Biochemist: The target is a PepSY domain-containing protein from Pseudoalteromonas: MRLSVCFLLFTCLTCTQVLGQTPKGEPISKKQAVELALAECQGRTLKITEQSDDYIVRILRDDGRVVDIRVDKKNGTVKKD

The starting antibody Fv, numbered sequentially along each chain, is: VH: QVQLVQSGAEVKKPGASVKVSCKASGYTSTNNVFSWVRQAPGQGLEWMGVIYTGDEPDYAQKLQGRVTMTTDTSTSTAYMELRSLRSDDTAVYYCARIGSSDEGVWGQGTTVTVSS VL: DIQMTQSPSSLSASVGDRVTITCRASEDIIDFLSWYQQKPGKAPKLLIYAADKLATGVPSRFSGSGSGTDFTLTISSLQPEDFATYYCQQELDGDTFGQGTKLEIK

Predicted starting complex, target first:
Amino acid sequence: MRLSVCFLLFTCLTCTQVLGQTPKGEPISKKQAVELALAECQGRTLKITEQSDDYIVRILRDDGRVVDIRVDKKNGTVKKD
Amino acid sequence: QVQLVQSGAEVKKPGASVKVSCKASGYTSTNNVFSWVRQAPGQGLEWMGVIYTGDEPDYAQKLQGRVTMTTDTSTSTAYMELRSLRSDDTAVYYCARIGSSDEGVWGQGTTVTVSS
Amino acid sequence: DIQMTQSPSSLSASVGDRVTITCRASEDIIDFLSWYQQKPGKAPKLLIYAADKLATGVPSRFSGSGSGTDFTLTISSLQPEDFATYYCQQELDGDTFGQGTKLEIK
């Protein structure tokens, strides 16, 4: 999947729902947010911060860069930073 | 392999400041995320904070306002400065480099003694 | 703040014994848990990360398990070099360490 730093890719079209995970009607848990963020950006999680509408998952990538991935609490939408 | 070599032991008086350095060396690495941990005599490990390359550090709440962590990427060196020292700041200060996978490298420790 | 409680605080065992040390988090930390070994006068050494993953160069007699709030470090057959103090660390928020478990030779 990845690479994504990326973006593209298409193939994840069959897995665009990367994990098919956003259950309708349930808020996203911290665990789900971490899973969604790691699917977007491979690496090691460093920190998760809960904000009013989002979780921010901080990830250390293998190339040494640190990125923050936003995950919407209500629907699991991942926003690239 | 990456090694972390810390500056030498320091003896300070209350009210002074100390700045401990931590130089990374070894195989090439682009990872510059460093954590600082201290250990008072006979006590457990206490996290002090983490510094990310190009981003603001996160400090332990207990130390907010007294600690500054910086890095110098040109020398692969992390620094931790603790100000307004008190006797209960006497400890061994460790730096640790956080790896992207199973890496966990710690410096040898720097003893800081705060006494009048 | 997330508190980490280790059990037992100290333990006596013989070479060849199977040893377990537990760590409990005050709230769900998923698998954001590492185990460290520390010998007197030395820096801590990473043993286990992500609750159950063995760090590079660590002997396979060490293993970790658990998720959520309850975690276990196991040494399947204790060796003379394993007498040390062991710490768990949560890495979800604020990086808190447990108080340590001292493993002594019987």

Structural biologist: Every structure and binding outcome here comes from computation, not measurement.

Biochemist: What does light-chain E27W do in the first trial?

Structural biologist: The glutamate only grazes target K30. The mutation is predicted to be neutral, so the starting design remains the baseline. Tryptophan rests against K30, while light-chain L92 gains a backbone hydrogen bond to target T45 and light-chain D95 a salt bridge to target R44. Lost contacts with target D63 and V34 may offset these gains.

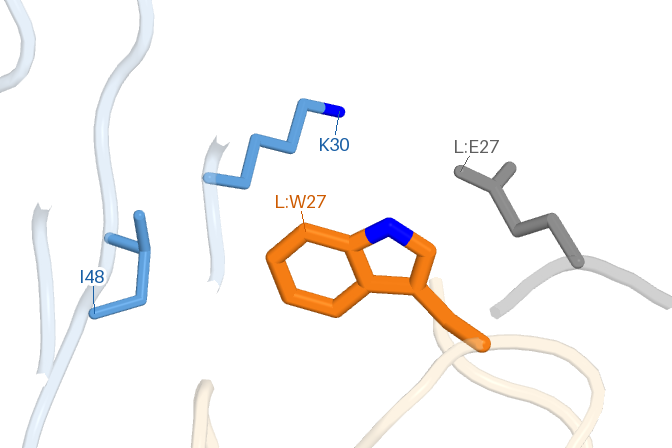
Light-chain E27W near target K30 and I48, with the old side chain gray, the new one orange and target residues blue. Each close-up shows one of several predicted models, with close polar atoms joined by dashes; the discussion ignores those that don't recur across predictions.

Biochemist: What about light-chain L92S?

Structural biologist: This CDR-L3 leucine lies against I48 on a target strand. Predicted affinity is about the same. Serine merely brushes target K47 and I48, which suggests that the leucine's hydrophobic bulk is dispensable.

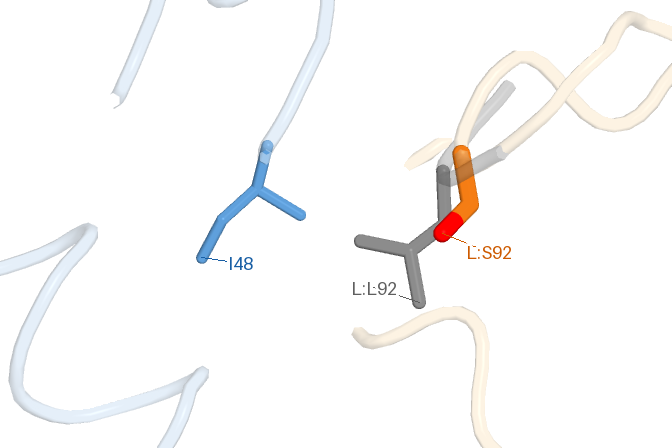
Light-chain L92S beside target I48.

Biochemist: And light-chain I30K?

Structural biologist: The isoleucine, in CDR-L1, nestles against K30 and K31 on a target helix. The variant is predicted to bind more weakly and is dropped. It cannot be placed reliably on the target, so its contacts are unknown. Plausibly, isoleucine suits the hydrocarbon stems of those lysines, whereas another lysine brings charge repulsion.

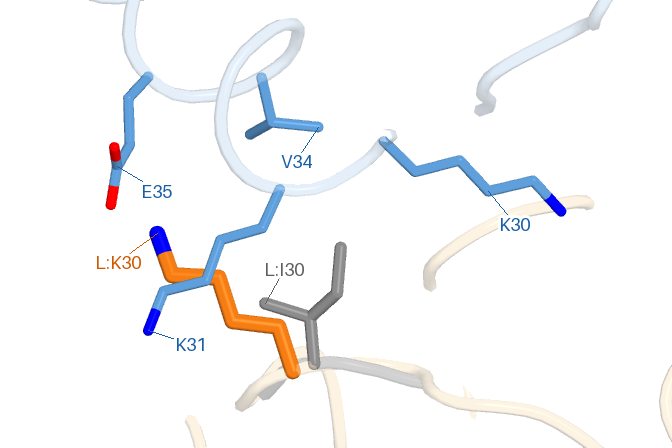
Light-chain I30K laid onto the earlier design's pose, with target K30, K31, V34 and E35.

Biochemist: How does heavy-chain S100D fare?

Structural biologist: The serine, in CDR-H3, hydrogen-bonds to target D62. Predicted binding hardly changes. Aspartate makes no lasting contact, as might be expected near another carboxylate. Elsewhere, heavy-chain D55 no longer sits close to the like charge of target D68, which may compensate.

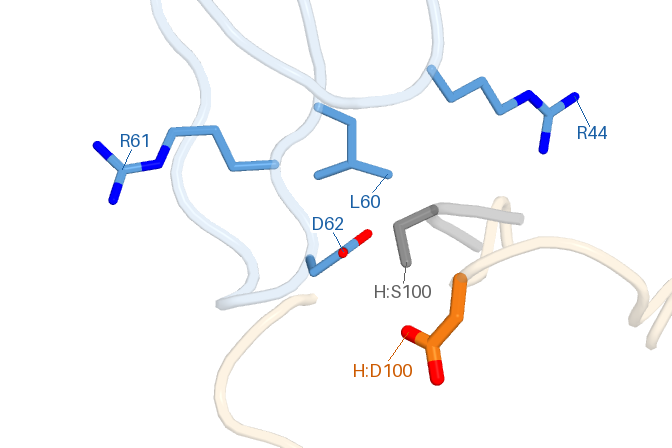
Heavy-chain S100D with target R44, L60, R61 and D62.

Biochemist: What happens with heavy-chain G99E and S101A together?

Structural biologist: The glycine's backbone hydrogen-bonds to target R44, which the serine just skims. The pair is predicted to be neutral. Glutamate keeps the bond, probably because it requires no particular side chain, and alanine has no consistent partner.

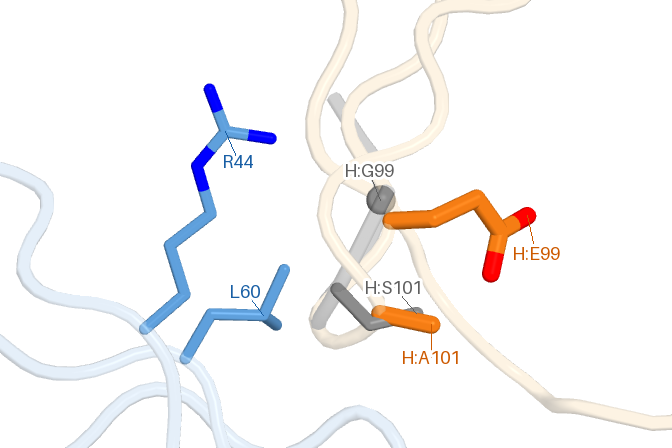
Heavy-chain G99E and S101A near target R44 and L60.

Biochemist: And heavy-chain N31T?

Structural biologist: This CDR-H1 asparagine leans on target L60. Predicted affinity stays level. Threonine meets target G64 instead, and heavy-chain T30 loses its hydrogen bond to the backbone of target D63. It looks like an even exchange.

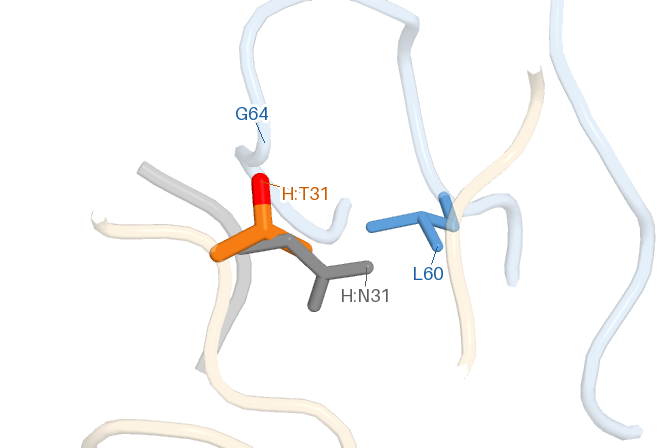
Heavy-chain N31T with target L60 and G64.

Biochemist: What about its neighbor, with heavy-chain T30H?

Structural biologist: The threonine supplies that bond to target D63. Replacing it is predicted to be neutral. Histidine makes only glancing contact with target G64, so the bond seems to contribute little.

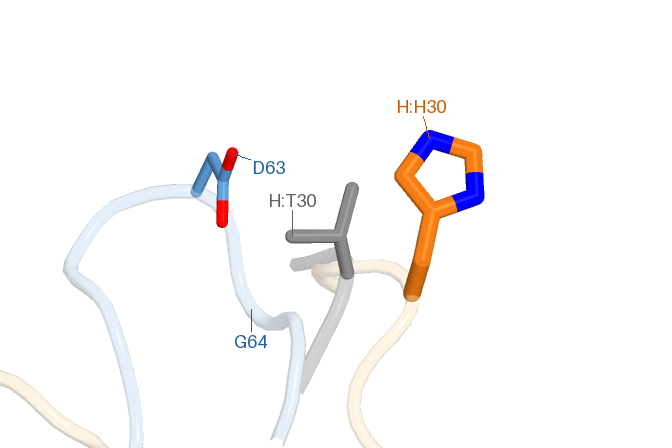
Heavy-chain T30H beside target D63 and G64.

Biochemist: How do light-chain F32L and E91T do as a pair?

Structural biologist: The phenylalanine covers target V34 and T45, and the glutamate forms a salt bridge with target R44. The variant is predicted to bind about as well as the baseline. Leucine retains only T45, threonine lightly touches target R44 through K47, and the heavy-chain T30 bond disappears. The contacts don't explain why these losses are tolerated.

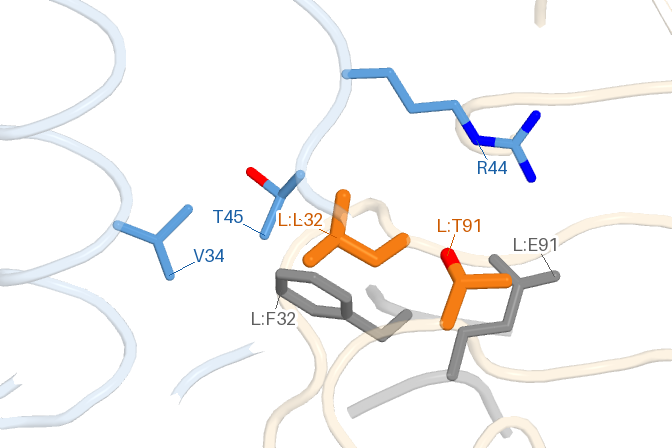
Light-chain F32L and E91T with target V34, R44 and T45.

Biochemist: What does light-chain G94K do?

Structural biologist: The glycine has no stable contact with the target, and predicted affinity is essentially unchanged. Lysine finds no partner either, probably being too far away. Heavy-chain N31 picks up target G64 while heavy-chain T30 lets go of target D63.

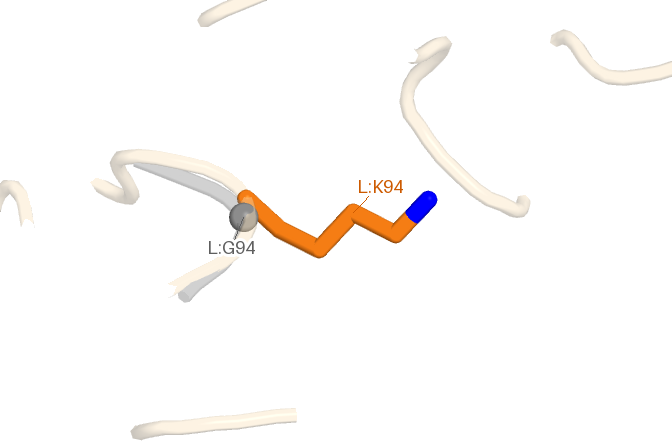
Light-chain G94K, with no target residue close enough to draw.

Biochemist: And heavy-chain N31S with light-chain L92N?

Structural biologist: The original residues sit against target L60 and I48, respectively. Together the mutations are predicted to be neutral. The serine grazes target G64, and the new asparagine skims target K30, K47 and I48. Light-chain F32 gains contact with target K47, perhaps making up for the looser fit.

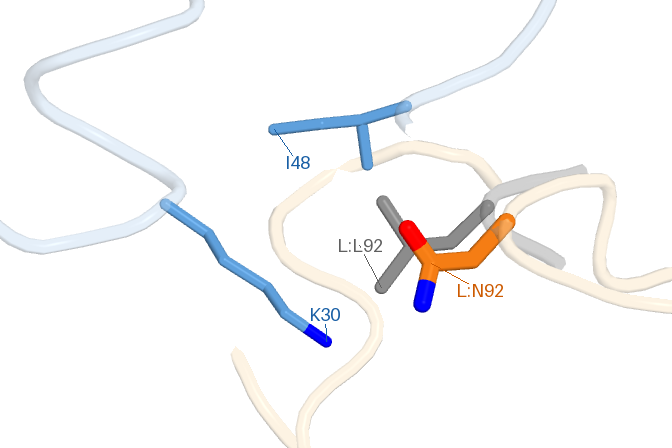
Light-chain L92N near target K30 and I48.

Biochemist: What about light-chain L92A?

Structural biologist: Again this replaces the leucine lying against target I48. Predicted binding is similar, so the baseline is still the starting design. Alanine makes a backbone-to-backbone hydrogen bond with I48, light-chain F32 reaches target K47, and the heavy-chain T30 bond is lost. With serine, asparagine and alanine all tolerated, a large hydrophobic side chain appears optional here.

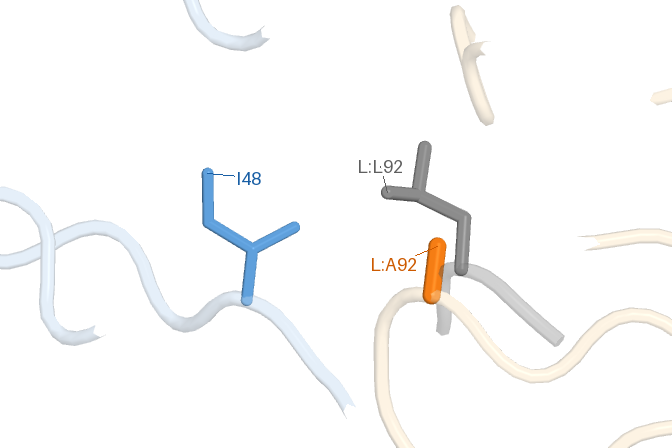
Light-chain L92A beside target I48.

Biochemist: How does heavy-chain S100N fare?

Structural biologist: The serine has its hydrogen bond to target D62. This variant is predicted to bind more tightly and becomes the baseline. Asparagine keeps that bond and adds one to the backbone of target R61. Its amide reaches farther than serine and can donate hydrogen bonds, unlike the similarly sized aspartate, which may explain the difference.

Elsewhere, light-chain L92 gains a backbone bond to target T45 and light-chain D95 a salt bridge to target R44, while light-chain F32 leaves target V34. Those shifts also accompany the neutral light-chain E27W, so they are a less likely cause.

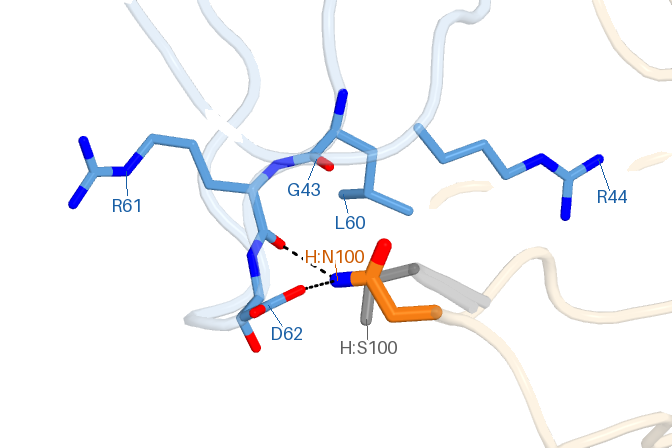
Heavy-chain S100N with target G43, R44, L60, R61 and D62.

Biochemist: What happens with heavy-chain D55K?

Structural biologist: This CDR-H2 aspartate forms a salt bridge with target R58. Predicted affinity increases, and the mutation joins heavy-chain S100N in the baseline. Lysine bridges to target D68 instead and lies along target R58 and V66. Its long hydrocarbon stem and new charge partner seem to outweigh having a positive arginine nearby.

Other shifts may matter too. Heavy-chain N32 meets target G64 and bonds to its backbone, and heavy-chain V33 contacts target L60. Meanwhile, heavy-chain N31 leaves G64, heavy-chain D58 loses its packing against target K47, and light-chain D28 loses a salt bridge to target K31.

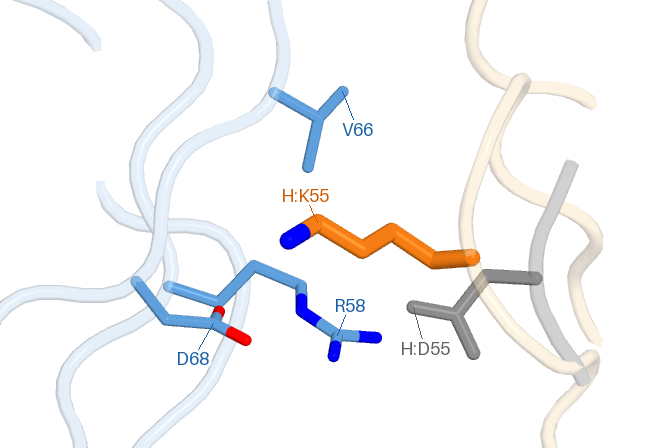
Heavy-chain D55K with target R58, V66 and D68.

Biochemist: And heavy-chain G99S with D102G?

Structural biologist: The glycine holds target R44 through its backbone, while the aspartate has no regular partner. The pair is predicted to be neutral and is not kept. Serine preserves the backbone bond, and the new glycine makes no lasting contact. Heavy-chain N32 loses its hold on target G64, apparently at little cost.

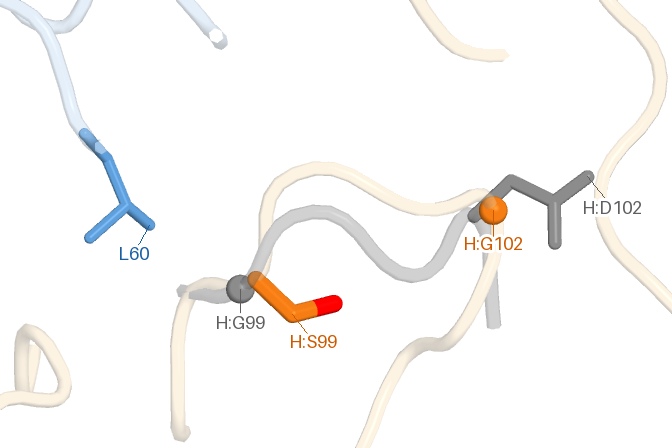
Heavy-chain G99S and D102G near target L60.

Biochemist: What does heavy-chain G99S do alone?

Structural biologist: It starts from the same backbone bond to target R44, and predicted affinity again holds steady. The bond persists with serine, as with glutamate, so the main chain seems to do the work here. The baseline keeps glycine.

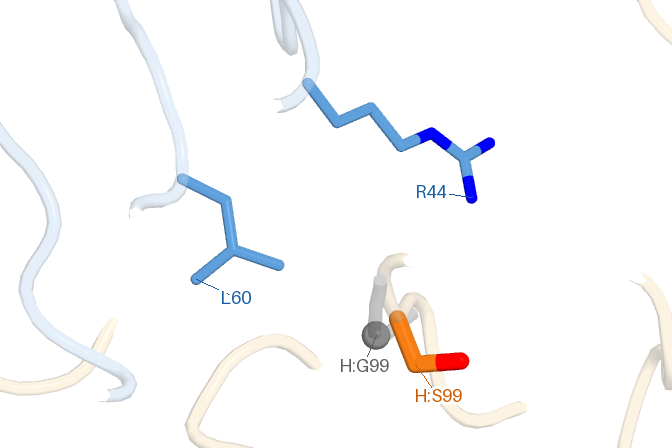
Heavy-chain G99S near target R44 and L60.

Biochemist: What about heavy-chain E103S with light-chain D95Y?

Structural biologist: Neither acidic residue engages the target consistently in this baseline, where the aspartate's earlier salt bridge no longer holds. The pair is predicted to improve binding, and both are carried forward. Tyrosine hydrogen-bonds to the backbone of target L46, while serine just brushes target R44.

Heavy-chain V33 moves from target L60 to L46, light-chain D28 gains a backbone bond to target K30, and light-chain F32 meets target I48. Heavy-chain N32 releases target G64. Tyrosine's reach to the strand backbone is a plausible cause, but the trial also removes two negative charges, and neither mutation can be credited alone.

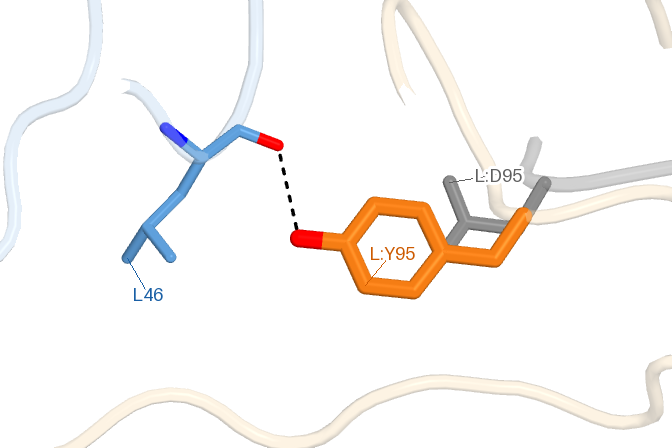
Light-chain D95Y beside target L46, with the old binder laid onto the new pose.

Biochemist: How do heavy-chain N100S and S101D fare?

Structural biologist: The asparagine now rests against target L60 and hydrogen-bonds to its backbone and to target D62, while heavy-chain S101 has no firm contact. The pair is predicted to be neutral, so the baseline stays. The restored serine loses only the backbone bond, and aspartate finds no partner. Asparagine's earlier advantage may depend on its surroundings, or the second mutation may compensate; the contacts don't settle it.

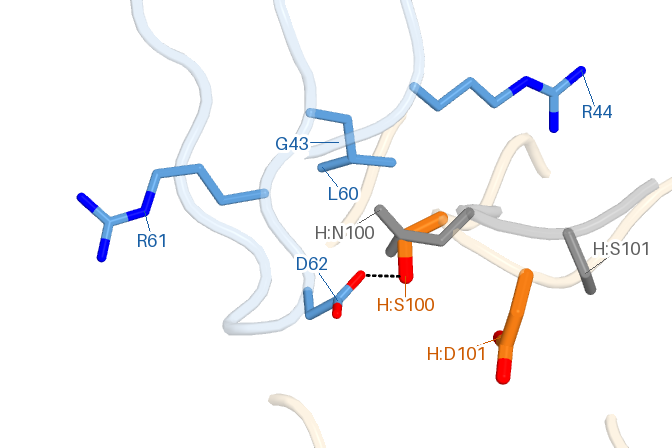
Heavy-chain N100S and S101D with target G43, R44, L60, R61 and D62.

Biochemist: Which design comes out best overall?

Structural biologist: The one carrying heavy-chain D55K, S100N and E103S with light-chain D95Y. It is predicted to bind far more tightly than the start, and its interface is modelled with confidence. Its sequence is: VH: QVQLVQSGAEVKKPGASVKVSCKASGYTSTNNVFSWVRQAPGQGLEWMGVIYTGKEPDYAQKLQGRVTMTTDTSTSTAYMELRSLRSDDTAVYYCARIGNSDSGVWGQGTTVTVSS VL: DIQMTQSPSSLSASVGDRVTITCRASEDIIDFLSWYQQKPGKAPKLLIYAADKLATGVPSRFSGSGSGTDFTLTISSLQPEDFATYYCQQELDGYTFGQGTKLEIK

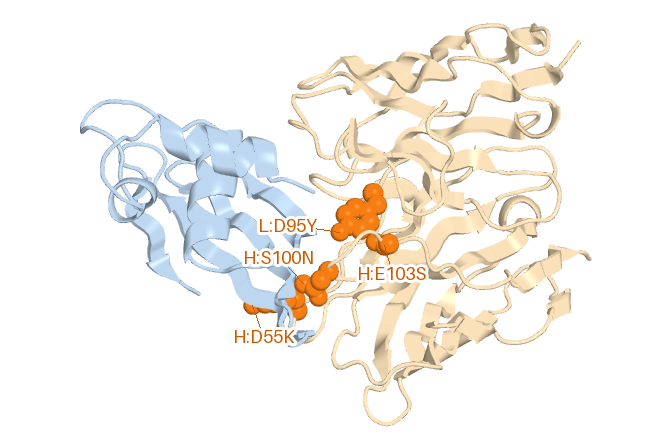
The whole final complex, with the target pale blue, the binder pale orange and the side chains that differ from the start as orange spheres.

Biochemist: So what does this target want from a binder?

Structural biologist: The predictions favor nonpolar contact across its strands and helix, supported by well-placed polar groups. Heavy-chain Y52 covers target L46, R58 and V66, and heavy-chain D58 pairs with target K47, though no trial varies either. At heavy-chain 55, a long, positive side chain that reaches target D68 is preferred to a short acid. At heavy-chain 100, a neutral hydrogen-bond donor suits target D62, with asparagine also reaching the nearby backbone. Tyrosine at light-chain 95, bonding to the backbone of target L46, is favored in company with serine at heavy-chain 103.

Heavy-chain 99 holds target R44 through its backbone and accepts different side chains. Heavy-chain 30 and 31 and light-chain 27, 32, 91 and 92 also tolerate the substitutions tried, without predicted gain. At light-chain 30, the predictions favor keeping the hydrophobic isoleucine against target K30 and K31, and avoiding a positive charge there.